# Designing a minibinder for an HD-GYP domain-containing protein

The target is an HD-GYP domain-containing protein from Betaproteobacteria.

Target sequence: MDGKGYPRGLTREQMSVPARMMGIADIFEALTARDRPYKKAKTLSESLFILGKMKNDNHIDPDVFDLFIREKIYLDYAKQFLEPEQLDEVDESKIPGYAP

Starting binder: NKELKKMLKEELEDLQQEFKSFLKRFDLLKKWIKKYFKKEAEDDDDDDDDDKDADSEEFDEVMEALDDKQKDIEEEFEERKKQLQDALKKADQ

Backbone model:
């Protein structure tokens, strides 16, 4: 057995992880972006709350969602791209469906 | 005319917003993928190149595909932007 000899299904499953990550990135950007001058973009905590509800409704991959929160991926993005009025306090224990 | 010029300006603004959205999503994804594969490498603390070669090859393939897709989208954006800018100049005449 070598590193290339482990089941190709596991390698293909790892290749599909970026596609599931992109799905969450697309939704998170849509939630936090300012689309129109008459609509306020959602705050960080509101966006994570909605994402968590989507996990509970089986609209996003539950394991990749948990990684997005657990590894603080949302925080790096928020610090770089969200406006100061969007950067509210996040209590991860209150995010629906999050399994640390 | 005035209505056409307004529509073209709105289309250009929409296009620029779409591109900003794309860049933000790709930045997030690339950083997330790098962190994900970095954790895979750290779980194999003994530096045995056999497993490292397999994971490194997969990582390189994913990053290359993303870079290629980003380049294609950037080129498409520039072409669409130029078309709208040219149409705006024509509407000003």
């Amino acid at each position: 057995m070598d590193g290339k000899g482990y089941p190709r299904g596991l390698t293909r499953e790892q290749m599909s992880v970026p596609a599931r990550m992109m799905g969450i990135a697309d939704i998170f950007e849509a939630l936090t972006a300012r689309d129109r001058p008459y609509k306020k973009a959602k705050t960080l905590s509101e966006s994570l709350f909605i994402l968590g509800k989507m996990k509970n409704d089986n609209h996003i991959d539950p394991d990749v969602f948990d990684l997005f929160i657990r590894e603080k991926i949302y925080l790096d993005y928020a610090k770089q791209f969200l406006e100061p009025e969007q950067l509210d306090e996040v209590d991860e224990s209150k995010i629906p469906g999050y399994a640390p | 005319n005035k209505e056409l010029k307004k529509m073209l300006k709105e289309e250009l603004e929409d296009l620029q917003q779409e591109f900003k959205s794309f860049l933000k999503r790709f930045d997030l994804l690339k950083k997330w993928i790098k962190k994900y594969f970095k954790k895979e490498a750290e779980d194999d603390d003994d530096d045995d190149d056999d497993d490292k070669d397999a994971d490194s090859e997969e990582f390189d393939e994913v990053m290359e595909a993303l870079d290629d897709k980003q380049k294609d989208i950037e080129e498409e954006f520039e072409e669409r932007k130029k078309q709208l800018q040219d149409a705006l100049k024509k509407a000003d005449q």

Every structure here, and every gain, loss or tie, is computed rather than measured.

## Variant 1

Q: The starting binder is the first reference. What follows from S to P at position 21 and E to P at 57? Its S21 hydrogen-bonds to target E29, while E57 has no steady contact.

A: The predicted effect is strongly negative, and no reliable complex emerges. Proline lacks serine's hydroxyl and may distort the first helix.

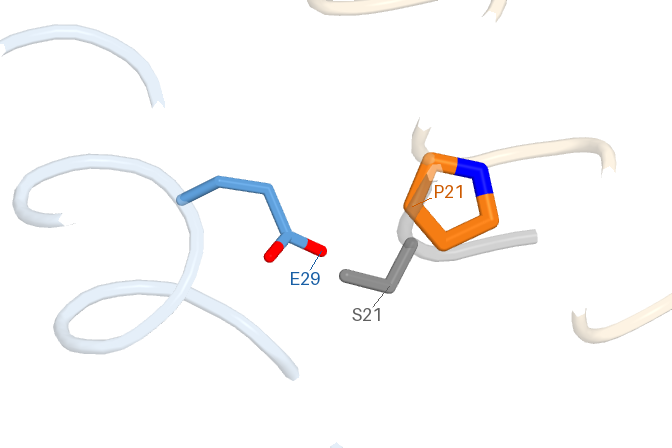
S to P at position 21 near target E29, with the old side chain gray, the new one orange and target residues blue. These views use one predicted model apiece and draw its polar contacts as dashes; the text goes by what most predictions agree on, which may be fewer bonds.

## Variant 2

Q: What about S to L at position 21, I to V at 33, A to V at 54 and E to R at 57? Binder S21 bonds to target E29 and I33 touches target P18; the loop residues lack steady contacts.

A: The set is predicted to be very damaging, leaving the binder's placement uncertain. Losing the serine hydrogen bond is again a possible cause.

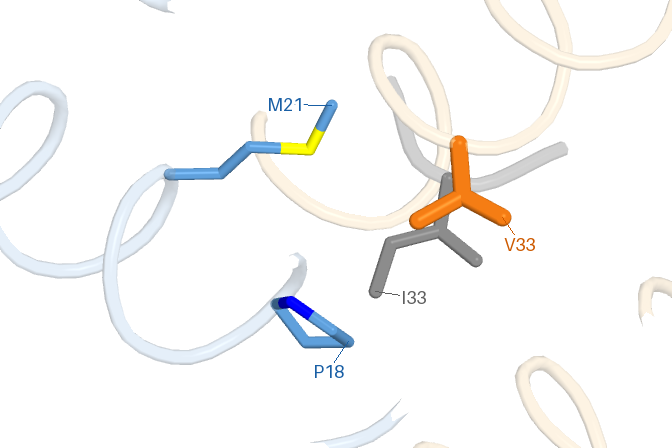
I to V at position 33, beside target P18 and M21.

## Variant 3

Q: Binder R25 forms a salt bridge with target D26, and binder K35 hydrogen-bonds to target E71's backbone. How do R to Y at position 25 and K to Y at 35 fare?

A: This is expected to be a much weaker binder, with no dependable binding geometry. Tyrosine probably cannot replace a positive charge beside target D26 and E29.

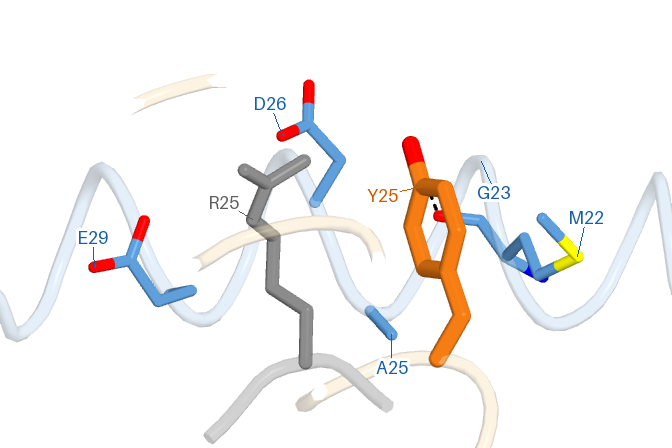
R to Y at position 25, near target D26 and E29.

## Variant 4

Q: What comes of F to I at position 26, D to A at 27, K to L at 35 and D to L at 51? Binder F26 touches target M22, D27 grazes target Q80 and F81, K35 meets target E71 and I73, and D51 has no steady partner.

A: The combination is computed to be unfavorable. Without a credible complex, the cause stays open.

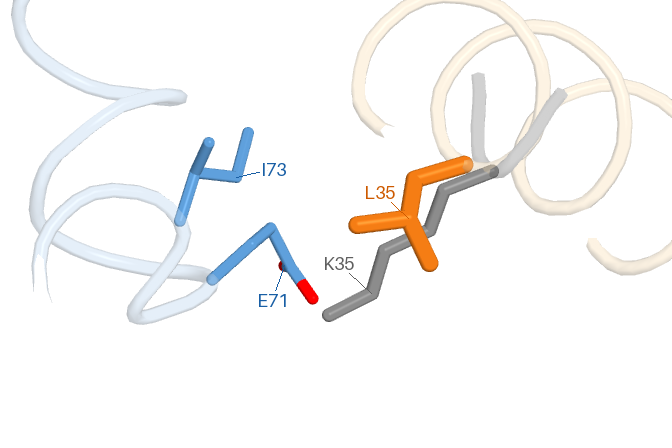
K to L at position 35, beside target E71 and I73.

## Variant 5

Q: Binder K24 and K39 pair with target E29 and E71, L28 nestles among target A25, F68, I73 and Y77, and D27 barely reaches the target. What happens with K to Y at position 24, D to E at 27, L to F at 28 and K to M at 39?

A: The predicted effect is sharply negative, and the docking is uncertain. Both salt bridges lose their positive partner, and phenylalanine may crowd leucine's pocket.

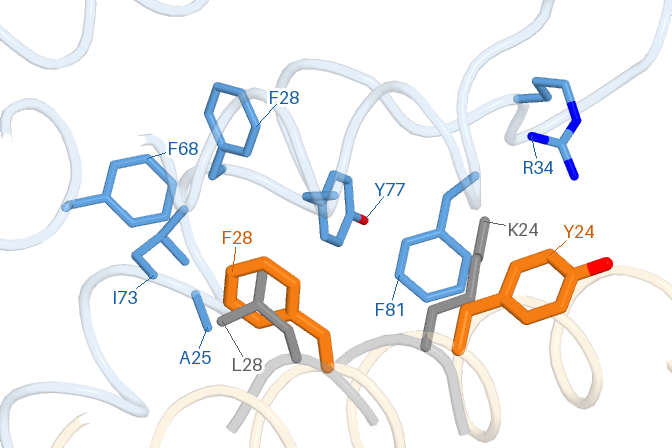
L to F at position 28 and K to Y at 24, near target F68, Y77 and F81.

## Variant 6

Q: How about K to R at position 20, W to L at 32, K to M at 35 and E to T at 58? Binder W32 lies against target M21, I24, V64, F68 and I73, and K35 against target E71 and I73. Binder E58 grazes target Q14; K20 has no steady contact.

A: These changes are predicted to be advantageous, and this becomes the reference. Binder L32 keeps target M21, F68 and I73, M35 adds target L67, and T58 hydrogen-bonds to target Q14. Binder R25 also gains a salt bridge to target E29. Leucine and methionine may fit this nonpolar patch better, though neither is tested alone.

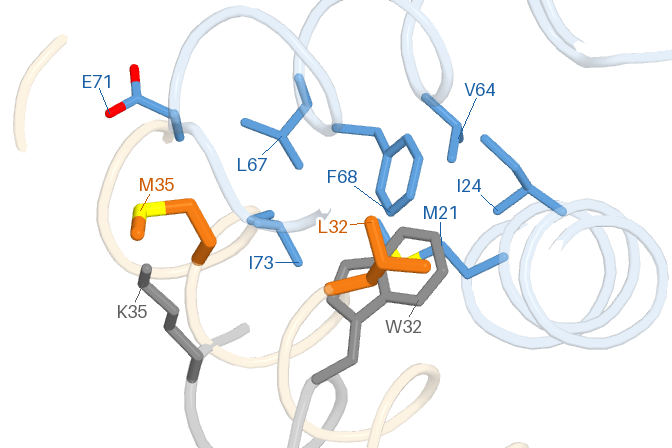
W to L at position 32 and K to M at 35, among target M21, L67, F68 and I73.

## Variant 7

Q: Binder F26, D27, L28 and L29 touch target M22, F81, F68 and M21 respectively, among others. What results from F to Y at position 26, D to E at 27, L to V at 28 and L to H at 29?

A: A far weaker binder is expected, with no well-defined complex. Valine may underfill the pocket, while polar histidine may suit the target's methionines poorly.

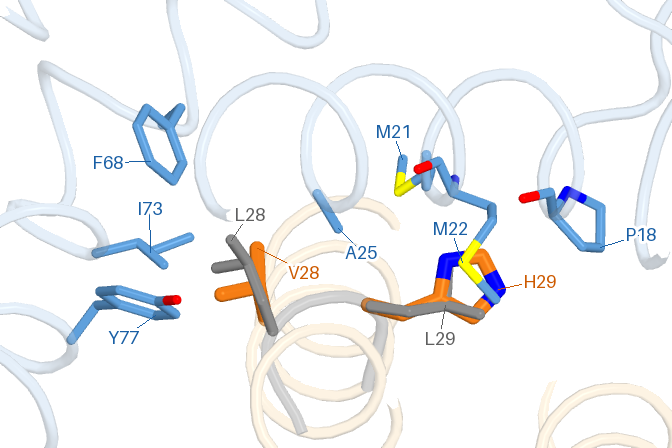
L to V at position 28 and L to H at 29, near target M21, M22 and F68.

## Variant 8

Q: What do K to R at position 24 and F to I at 26 do? Binder K24 pairs with target E29 and rests on target Y77 and F81; F26 touches target M22.

A: The pair is predicted to be tolerated, with little net change, so the reference stays. Arginine preserves lysine's contacts. Isoleucine loses target M22, suggesting that this contact is dispensable.

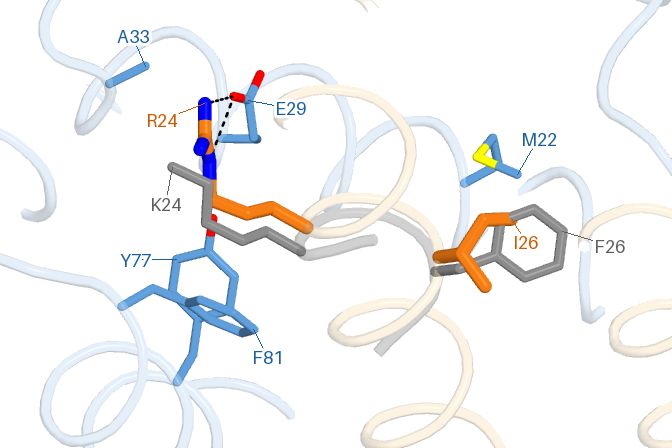
K to R at position 24 and F to I at 26, near target M22, E29 and Y77.

## Variant 9

Q: What if K to R at position 24 comes instead with I to V at 33? Binder K24 has the same partners, and I33 touches target P18 and M21.

A: The predicted effect is positive, and both changes enter the reference. Binder R24 keeps the salt bridge and aromatic packing, while V33 retains only target M21. These contacts do not explain the gain.

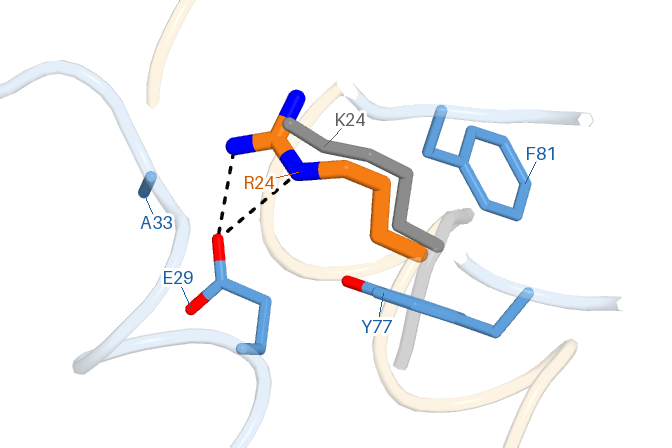
K to R at position 24, beside target E29, Y77 and F81.

## Variant 10

Q: Binder R25 pairs with target D26, D27 touches target F81, and L28 and L32 flank target F68. What follows from R to H at position 25, D to L at 27, L to I at 28 and L to F at 32?

A: The result is computed to be highly unfavorable, without a trustworthy complex. Mostly uncharged histidine probably weakens the salt bridge, and both leucine replacements may fit poorly.

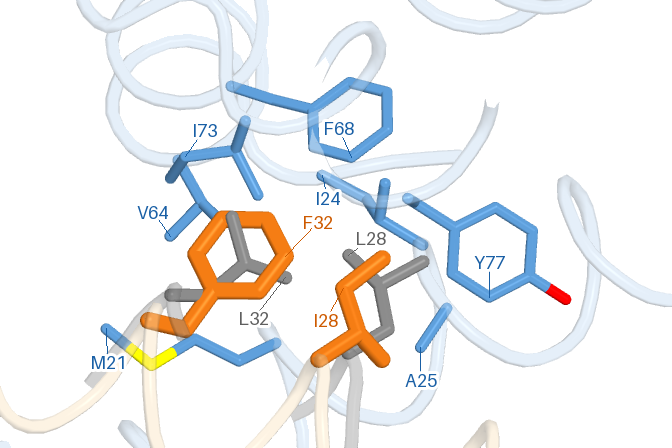
L to F at position 32 and L to I at 28, near target M21, F68 and I73.

## Variant 11

Q: How do R to Y at position 24, L to F at 28, Y to F at 36 and E to M at 76 fare? Binder R24 pairs with target E29, L28 occupies its pocket, Y36 touches target V17 and M21, and E76 has no steady contact.

A: They are predicted to be severely damaging, and placement is unresolved. The changes at 24 and 28 repeat variant 5, again suggesting lost charge or crowding.

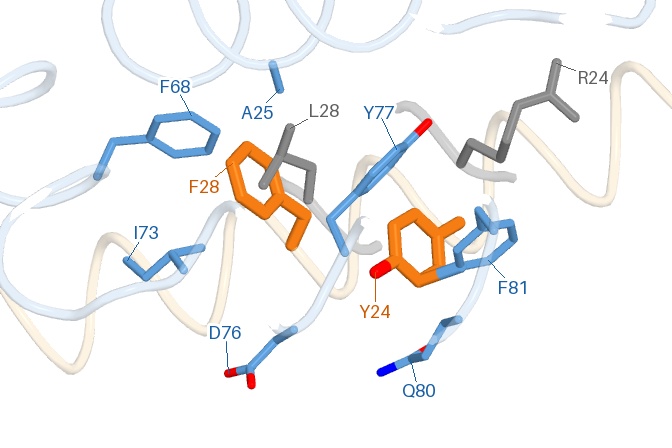
L to F at position 28 and R to Y at 24, near target F68, Y77 and F81.

## Variant 12

Q: Binder R24 and R25 pair with target E29 and D26, V33 touches target M21, and K69 lacks steady contacts. What about R to W at position 24, R to K at 25, V to F at 33 and K to W at 69?

A: This is expected to be a much weaker binder. Binder K25 bridges both target acids, F33 adds target V17 and P18, and W69 reaches target G5, P7 and M22. However, binder W24 forms no salt bridge and K31 loses its hydrogen bond to target Q80. The added packing apparently cannot compensate.

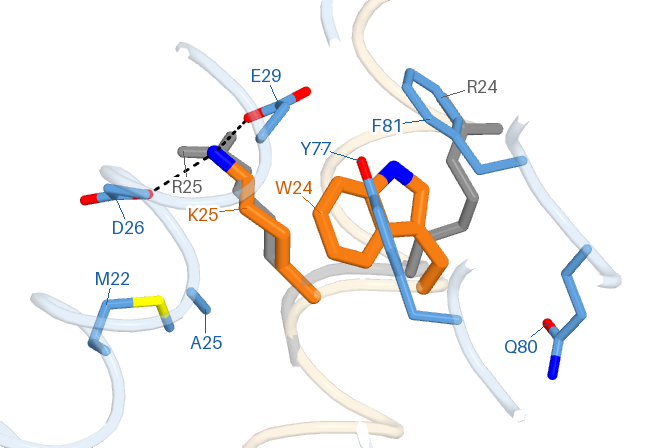
R to W at position 24 and R to K at 25, near target D26, E29 and Y77, with the old binder overlaid on the new pose.

## Variant 13

Q: What happens with S to N at position 21, R to F at 24, R to K at 25 and D to Q at 27? Binder S21, R24 and R25 engage the target's acidic D26 and E29; D27 touches target F81.

A: The predicted effect is heavily negative, with no convincing arrangement. An aromatic ring at 24 again removes a charge, although the other changes may contribute.

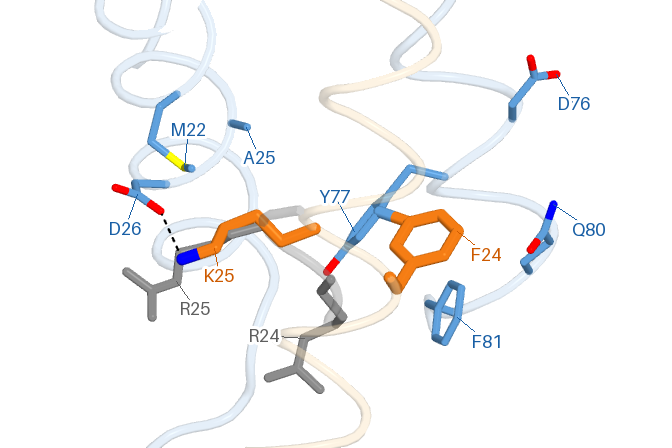
R to F at position 24 and R to K at 25, near target D26, Y77 and F81.

## Variant 14

Q: Binder L29 touches target P18, M21 and M22, while E61 has no steady partner. What comes of L to A at position 29 and E to L at 61?

A: The pair is computed to be about neutral and is not kept. Binder A29 still touches both methionines, L61 reaches target L10, and L32 gains target V64. A small side chain seems sufficient at 29.

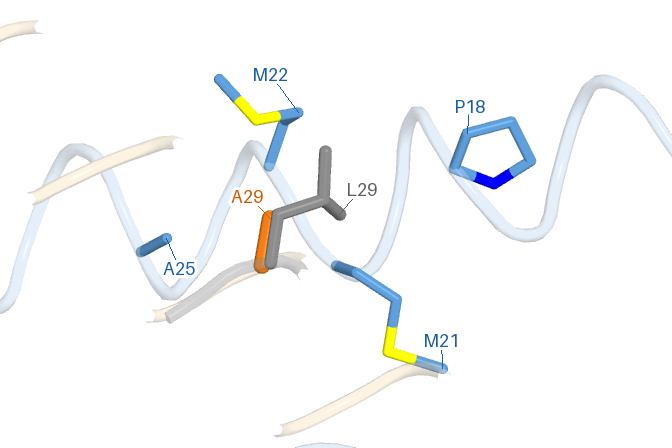
L to A at position 29, beside target P18, M21 and M22.

## Variant 15

Q: How about D to E at position 27, L to Y at 29, L to P at 66 and E to R at 76? Binder D27 touches target F81, and L29 target P18, M21 and M22; the others lack steady contacts.

A: The outcome is computed to be very unfavorable. Binder E27 and Y29 keep the old partners, so contacts explain little. Proline may disrupt the second helix, or tyrosine may be too bulky.

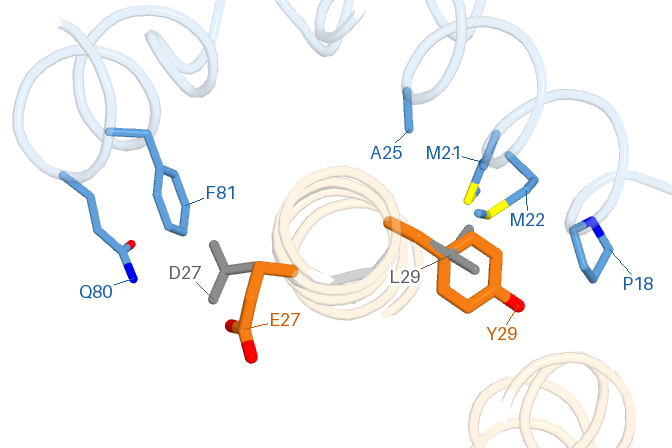
L to Y at position 29 and D to E at 27, near target M21, M22 and F81.

## Variant 16

Q: Neither A65 nor E76, on the binder's second helix, steadily touches the target. What do A to V at position 65 and E to A at 76 do?

A: They are predicted to be tolerated, with no clear gain, and the reference stands. Neither new residue makes steady contact, which probably explains the tie.

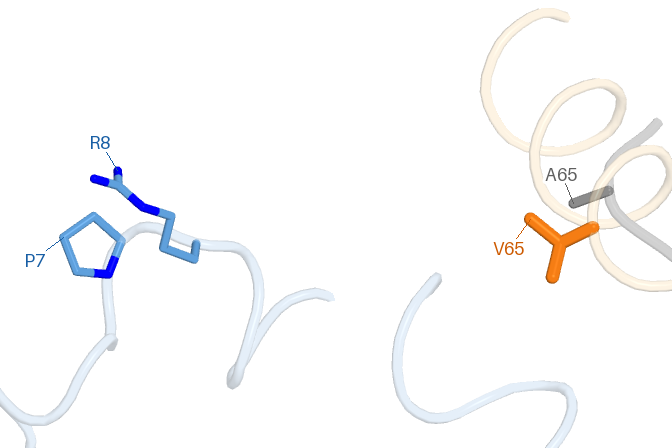
A to V at position 65, near target P7 and R8.

## Variant 17

Q: What results from Q to I at position 17, L to A at 29, A to V at 65 and L to I at 66? Binder Q17 grazes target D35, L29 touches target P18, M21 and M22, and the others lack steady contacts.

A: This is expected to be a stronger binder, and it becomes the reference. Binder A29 keeps both methionines, V65 and I66 now meet target P18, and I17 only brushes target D35 and R36. Alanine may let the second helix settle closer, but no single change can be credited.

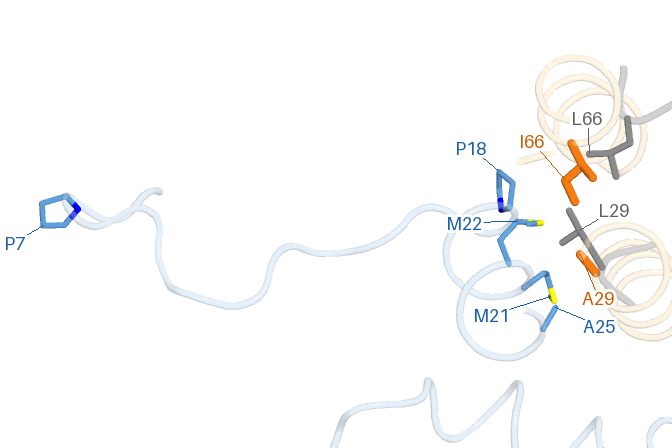
L to A at position 29 and L to I at 66, near target P18, M21 and M22.

## What the target wants

The best design combines variants 6, 9 and 17 and is predicted to be a far stronger binder than the start.

Final binder: NKELKKMLKEELEDLQIEFRSFLRRFDLAKKLVKMYFKKEAEDDDDDDDDDKDADSETFDEVMEVIDDKQKDIEEEFEERKKQLQDALKKADQ

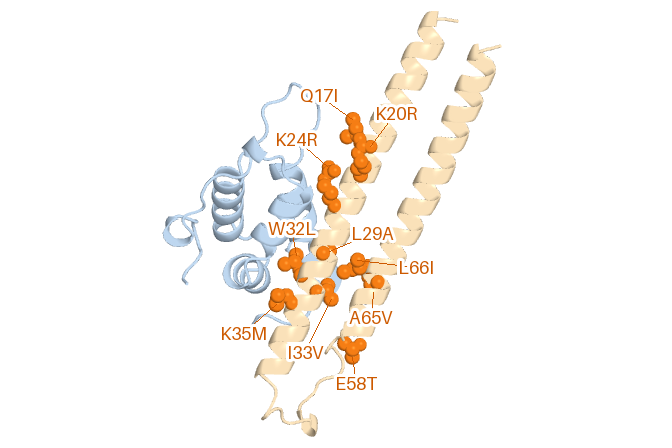
The final complex, with the target pale blue, the binder pale orange and side chains that differ from the start as orange spheres.

The predictions favor serine at binder position 21 and positive residues at 24 and 25, facing target D26 and E29. The final binder also pairs D14 with target R36 and K39 with target E71.

Between these charges, they favor aliphatic packing: leucine at 28 and 32 around target F68, and methionine at 35 against target L67 and I73. Small residues at 29 and 33 and tyrosine at 36 cover target M21, while branched residues at 62, 65 and 66 meet target P18.

They disfavor aromatics at 24, 25 and 29, replacing L28, and proline within the helices. Because changes always come in groups, these single-position preferences remain inferences.